Mutating a minibinder against ribonuclease VapC

The target was ribonuclease VapC from Halobacteria.

Target sequence: MIDLMASDEAAVAKLEELVADGKPLGISPLTATEVGTGLRDESAREAFDDVLVDVDVVPFDRDEALRAARIQRRLEADGQRIGVVDAMIAATALERDDAVVTRNVSEFRRVDGVRVTPY

Starting binder sequence: NENLRLKKIRYVDDGKYLVVAQAIENEDTGEIEFIGYVYDYKTKEIIFEFKFDVPVDEIDDEEIEDVVDFLLDVGEAYVKIINN

The predicted pose of the binder on its target:
Amino acid sequence: MIDLMASDEAAVAKLEELVADGKPLGISPLTATEVGTGLRDESAREAFDDVLVDVDVVPFDRDEALRAARIQRRLEADGQRIGVVDAMIAATALERDDAVVTRNVSEFRRVDGVRVTPY
Amino acid sequence: NENLRLKKIRYVDDGKYLVVAQAIENEDTGEIEFIGYVYDYKTKEIIFEFKFDVPVDEIDDEEIEDVVDFLLDVGEAYVKIINN
């Protein structure tokens, strides 16, 4: 799972770089929405549409929602809640036994069992 | 035959959006239906909806509240995304 910290052309360029490395890539539906709504240039939007052909937009369904709620409950006990989109990404990664590729390493390391890969 | 177990709401962006999260028990199926949605007061439309079912014997009241709270946060996050 990839957590993109930008919502513009830089995010598209980073996705293109990761796809070119040949890594199997998953992205949250809300991350895709966030990037898509941040693009102002028609050529950048076309580039985003093209890179998504090679990226799996991973569904966020019942099992992911239940896990995300449990993650936040455990973290709340320690006053350590993370952002809701980060909780969704972490839950999806745990359900798929995936790593999270992120620049926000400290947030995701709060979640037990999540493998974190910086970029 | 449906019974409301829990409902929470949040007004977002100076009240331009209503975020709703609720858990409804369906006695006919023995499941809890979780529904989260965002209502846009300007367009008078539901612009986001997320729902799923969980068997009532697989979830307790504390977990029901956790899920409702999470869905409320998801709806608010959606509003923040579309307002960027």

All structures and binding effects described here, however believable, were computed rather than measured.

The first design carried the binder mutation N84->Q and ranked higher than the start. In the binder's terminal loop, N84 had only grazed target R40. Glutamine, longer by one methylene, hydrogen-bonded to target T37 and the backbone of E34, suggesting that the extra reach helped. This design became the baseline.

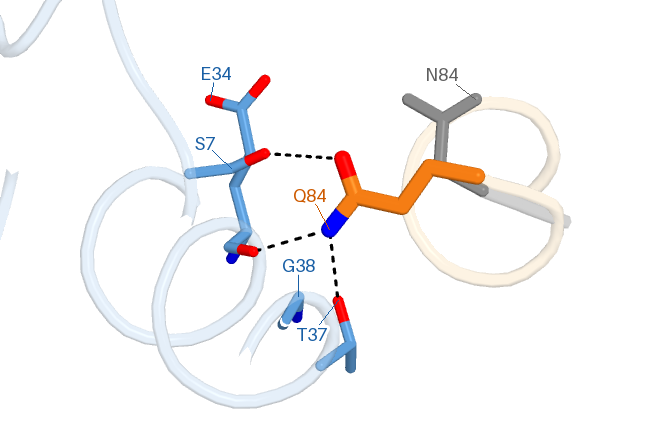
N84->Q beside target E34, T37 and G38, with the old side chain gray, the new one orange and target residues blue. Each close-up shows one of several predicted models, with close polar atoms joined by dashes; only those that persist from model to model count as bonds in the text.

Pairing D53->F with Q84->D gave a predicted loss. Position 53, on the binder's fourth strand, only brushed target R62 either way. The shorter D84 gave up the glutamine's hydrogen bonds, and its negative charge may have been unwelcome near target E34.

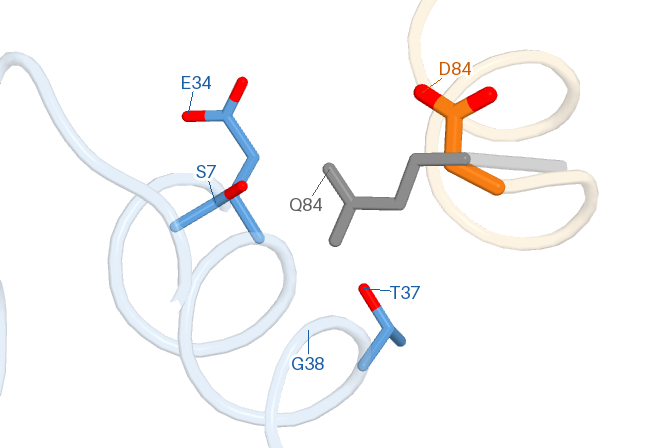
Q84->D with target S7, E34, T37 and G38.

With F52->Y and I81->A, the modelled interface deteriorated sharply. On the fourth strand, Y52 still lay against target R62 and A65, adding contact with D61 and a hydrogen bond to the F60 backbone. In the binder's helix, however, I81 had covered target L30, T33 and E34, whereas alanine reached only E34. The salt bridge from binder E63 to target R70 also vanished. Lost nonpolar packing was a plausible cause, though neither mutation was tested alone.

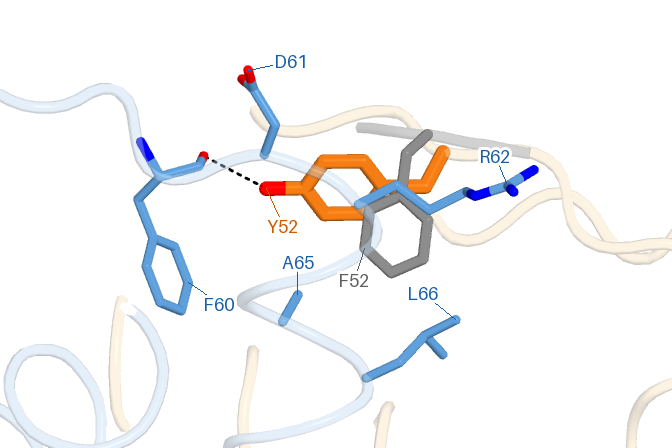
F52->Y among target F60, D61, R62 and A65.

The combination of F50->I and Q84->V ranked about level with the baseline and was not kept. On the fourth strand, F50 had rested against target F60, D61 and A65, while isoleucine merely skimmed F60. Valine could not make the side-chain hydrogen bonds of Q84. New helix contacts may have compensated, as binder F70 reached target Q72 and A87, and binder V74 met target M88.

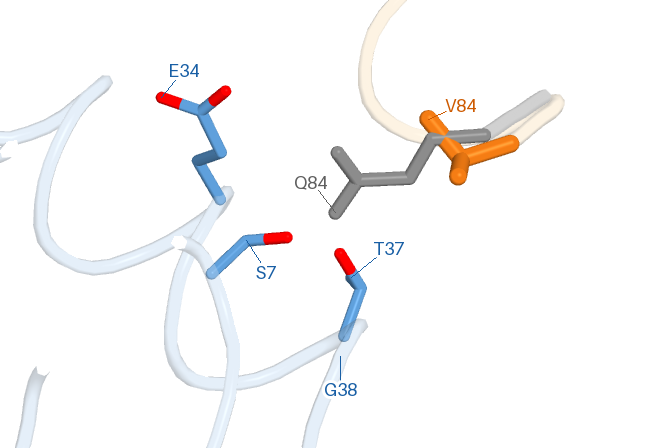
Q84->V near target E34, T37 and G38.

Next came D53->E with V67->Y, a large predicted loss. The binder could no longer be placed reliably on the target, so its new contacts were unknown. V67, in the helix, had lightly touched target L66 and A69, and there may have been too little room there for a tyrosine ring.

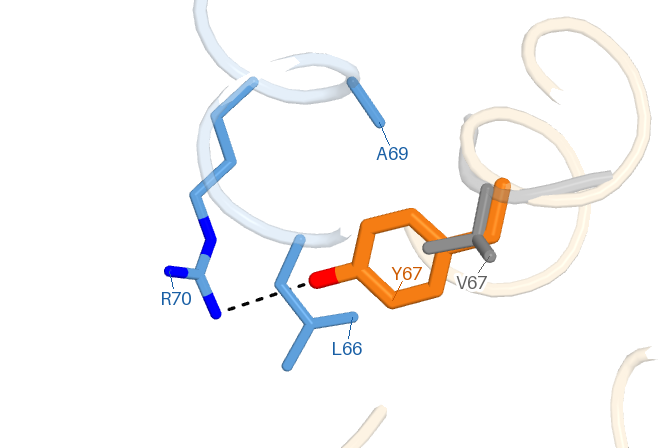
V67->Y with target L66, A69 and R70.

On its own, E62->Q left the ranking essentially unchanged, and the baseline stayed. Both side chains leaned on target R73 from the binder's helix, which suggested that a negative charge was dispensable at this position.

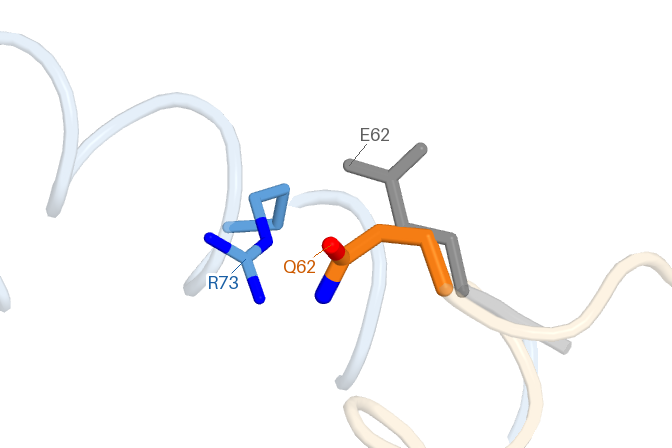
E62->Q beside target R73.

A design combining D53->E, F70->M and Q84->Y was far inferior by the score. From the helix, F70 had nestled among target F60, A68, A69, V84 and M88, a hydrophobic patch well suited to a broad aromatic ring. The slimmer methionine contacted only target F60 and A65. Binder Y84 found no lasting partner, and E53 stayed marginal. Poorer filling of the patch probably contributed, although the effects could not be separated.

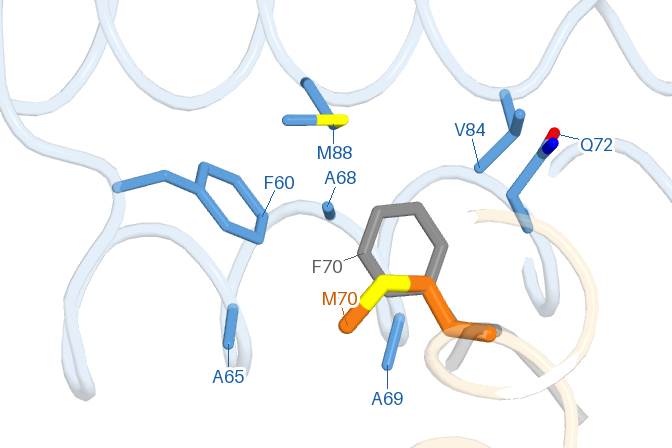
F70->M among target F60, A65, A68, A69, V84 and M88.

The single mutation V54->W ranked lower. This fourth-strand position kept its contacts with target R62 and L66 and added D63. Elsewhere, binder F50 lost target A65, and binder Q84 lost its hydrogen bond to the target E34 backbone. The bulky indole may have shifted the binder enough to outweigh the added packing.

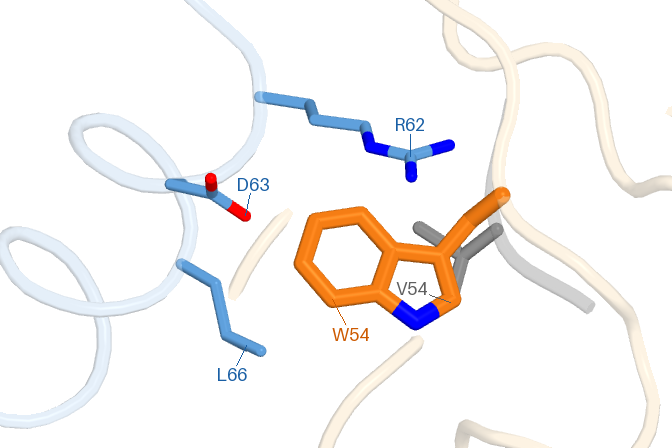
V54->W against target R62, D63 and L66.

Together, E62->N, D73->P and Q84->M made the modelled interface deteriorate. N62 fell out of steady contact with target R73. P73 still touched target V84 but lacked the aspartate's salt bridge to target R81, and M84 rested on target E34 without hydrogen bonding. Proline, having no backbone amide hydrogen, may also have strained the binder's helix.

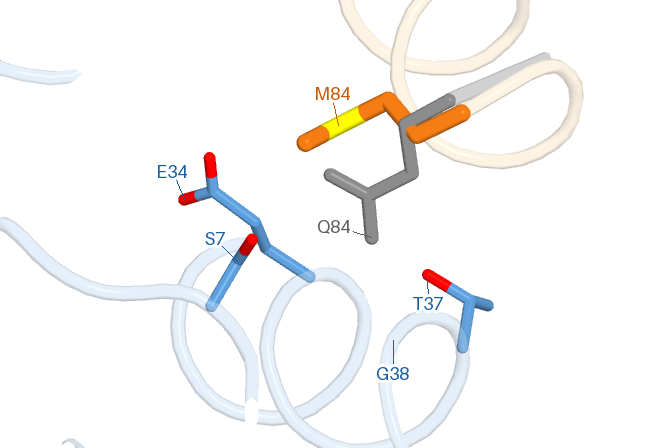
Q84->M near target E34, T37 and G38.

Combining E45->S with E62->Q produced a predicted gain. Binder position 45, on the fourth strand, had no stable target contact before or after, and Q62 lay against target R73 as glutamate had. Since E62->Q alone had been neutral, E45->S or the pairing seemed responsible, but the contacts did not show why. Both mutations joined Q84 in the baseline.

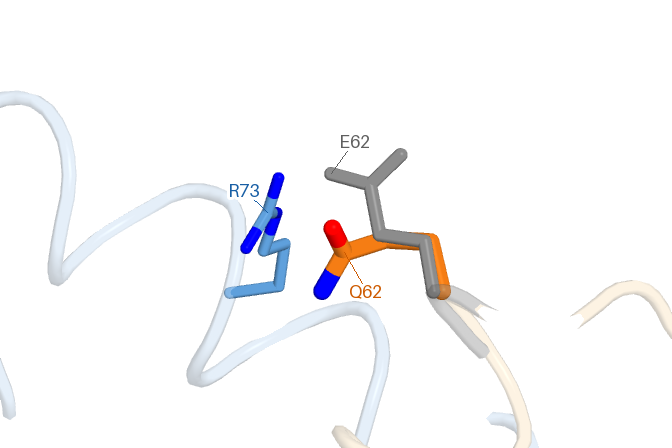
E62->Q next to target R73.

The helix mutations Y78->I and I81->T ranked far lower, and no dependable binding arrangement emerged. Y78 had sat at the fringe of target L30 and T33, residues that I81 contacted more fully. The smaller, more polar threonine may have covered that surface poorly, though removing the tyrosine could also have mattered.

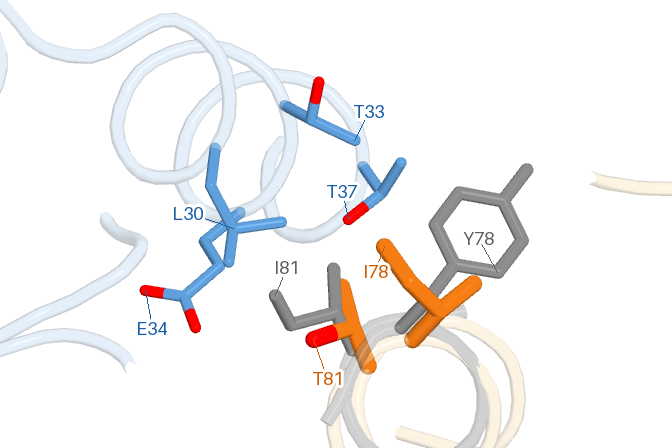
I81->T and Y78->I with target L30, T33, E34 and T37.

The mutation I9->T made no appreciable difference by the score and was set aside. This position on the binder's first strand did not engage the target with either side chain. Binder F70 picked up target Q72, without evident benefit.

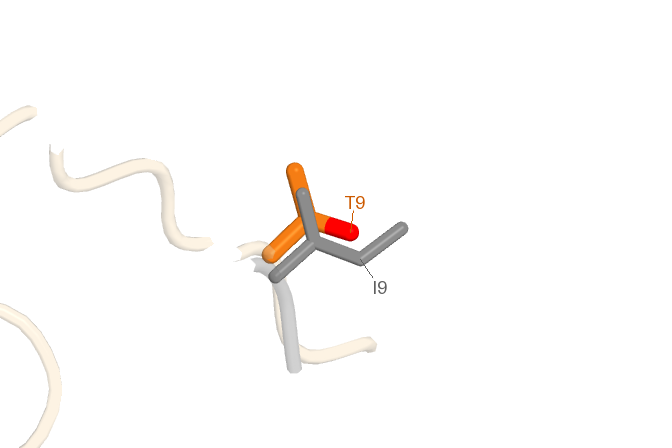
I9->T, with no target residue near enough to be drawn.

Introducing D53->W and I81->W led to a large predicted loss and left the binder's placement uncertain. Tryptophan may have been too big for the site on target L30, T33 and E34. Smaller, more polar and larger replacements for binder I81 had now all fared badly, although each came with a second mutation.

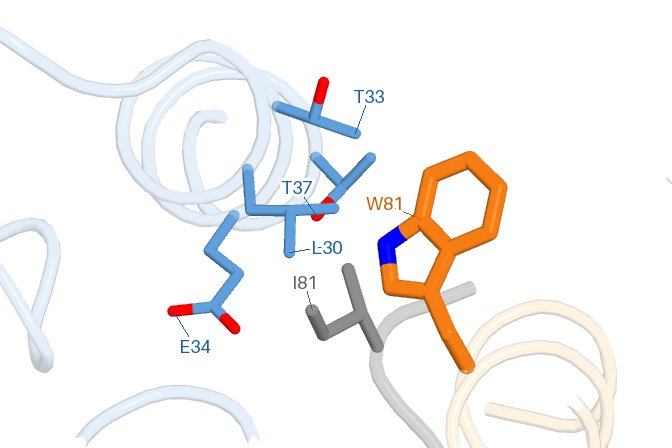
I81->W with target L30, T33, E34 and T37.

The design with Y78->N and Q84->Y was markedly inferior by the score. It yielded no trustworthy complex from which to read contacts. Asparagine is a weak helix former, and tyrosine had already failed to reproduce the hydrogen bonds of binder Q84, so both changes may have loosened this end of the binder.

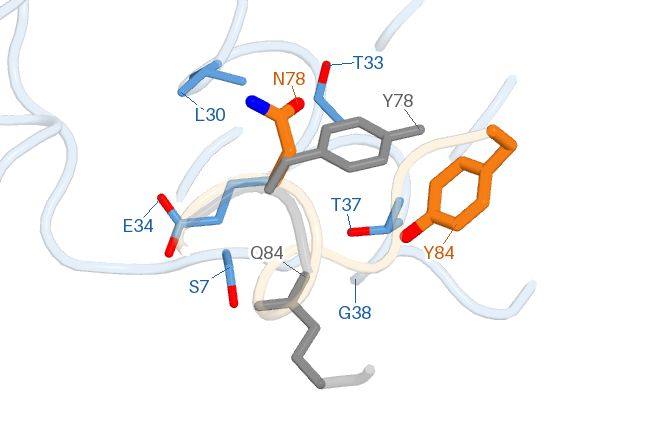
Q84->Y and Y78->N, overlaid on the earlier design's pose, with target L30, T33, E34 and T37.

With Q62->E, V74->S and Q84->N, the ranking fell steeply. E62 formed a salt bridge with target R73, but N84 only grazed target T37 and made no hydrogen bonds to the target. In the helix, S74 put a hydroxyl near the nonpolar target V84 and M88, probably a poor match. Binder F50 also lost contact with target D61 and A65.

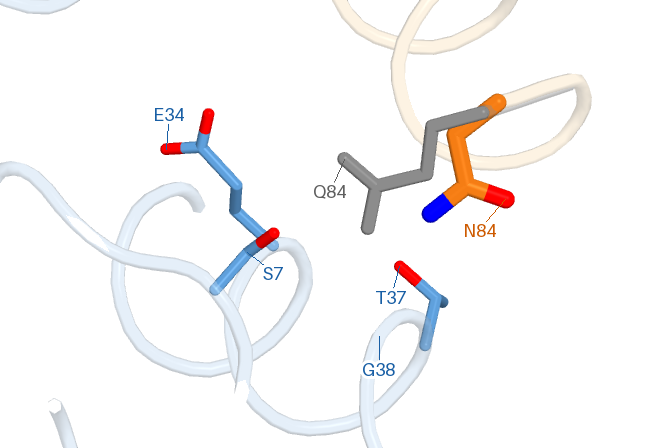
Q84->N near target E34, T37 and G38.

A design bearing I9->T, D13->Y and E27->L was superior by the score and became the baseline. None of these binder positions held a steady target contact before or after, so the interface offered no explanation. Because I9->T alone had been neutral, the loop mutations at 13 and 27, or the combination, presumably made the difference.

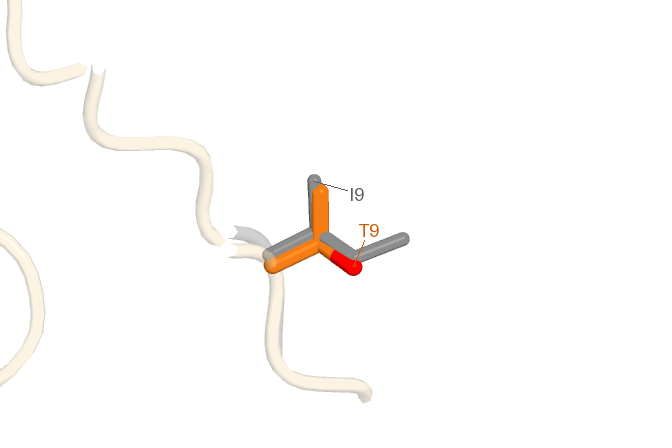
I9->T in close-up, with no target residue within drawing range.

When F50->I was paired with V74->M, the modelled interface improved, and both mutations were carried forward. V74 had only skirted target L30, V84 and M88, whereas the longer, flexible methionine settled against target F60 and M88. I50 retained target F60 while giving up D61 and A65, and binder F70 traded target A65 for Q72 and A87. Methionine plausibly filled out the hydrophobic patch, perhaps helped by the smaller residue at 50.

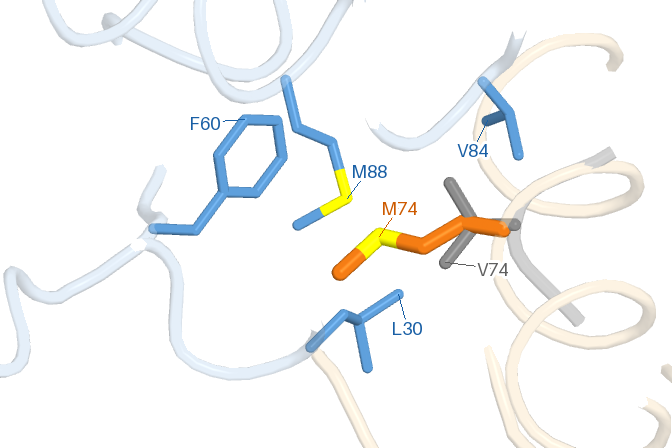
V74->M among target L30, F60, V84 and M88.

The reversions I50->F and Q62->E brought a predicted loss. F50 regained target D61 and A65, and E62 made a salt bridge with target R73, but binder F70 lost target Q72 and A87. With M74 present, the seating of F70 may have counted for more than the recovered contacts.

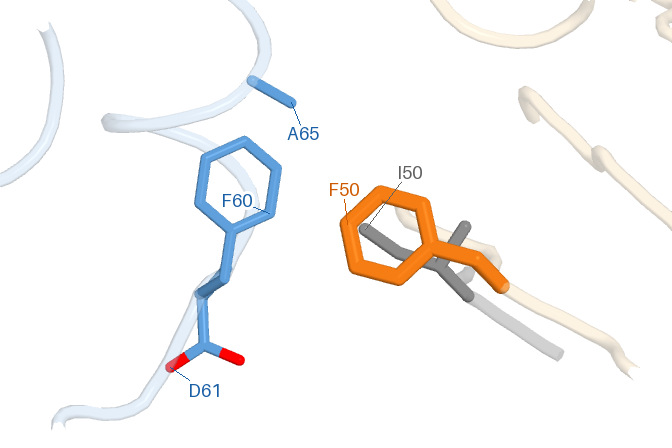
I50->F beside target F60, D61 and A65.

The best design overall carried I9->T, D13->Y, E27->L, E45->S, F50->I, E62->Q, V74->M and N84->Q. It ranked far higher than the start, and its interface was predicted with confidence.

Final binder sequence: NENLRLKKTRYVYDGKYLVVAQAIENLDTGEIEFIGYVYDYKTKSIIFEIKFDVPVDEIDDQEIEDVVDFLLDMGEAYVKIINQ

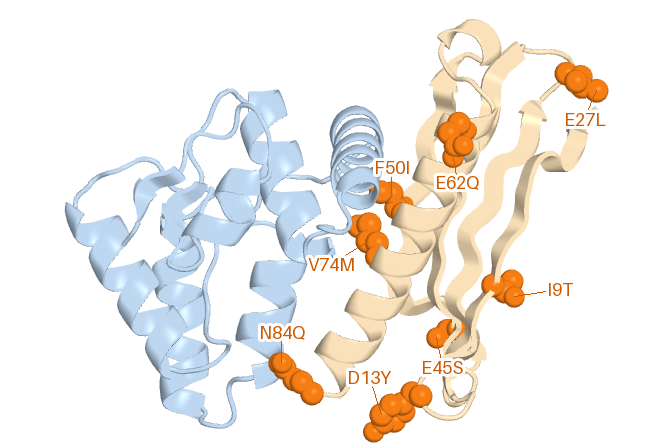
The whole final complex, with the target pale blue, the binder pale orange and side chains that differ from the start as orange spheres.

The predictions favored a hydrophobic center, with aromatic binder F70 among target F60, A68, A69, V84, A87 and M88, supported by the pair M74 and I50. Binder F52 and a compact V54 covered target R62, A65 and L66, while the medium-sized, nonpolar I81 suited target L30, T33 and E34. Around these, the acidic binder residues E63, D66 and D73 paired with target R70, R73 and R81, respectively, though none was tested alone. Neutral glutamine sufficed at binder position 62, and glutamine at 84 had the reach to hydrogen-bond to target E34 and T37.

The predictions disfavored tryptophan at binder position 54. On the weaker evidence of combined mutations, they also argued against replacing F70, Y78 or I81, or placing a bulky ring at 67, proline at 73 or a small polar residue at 74.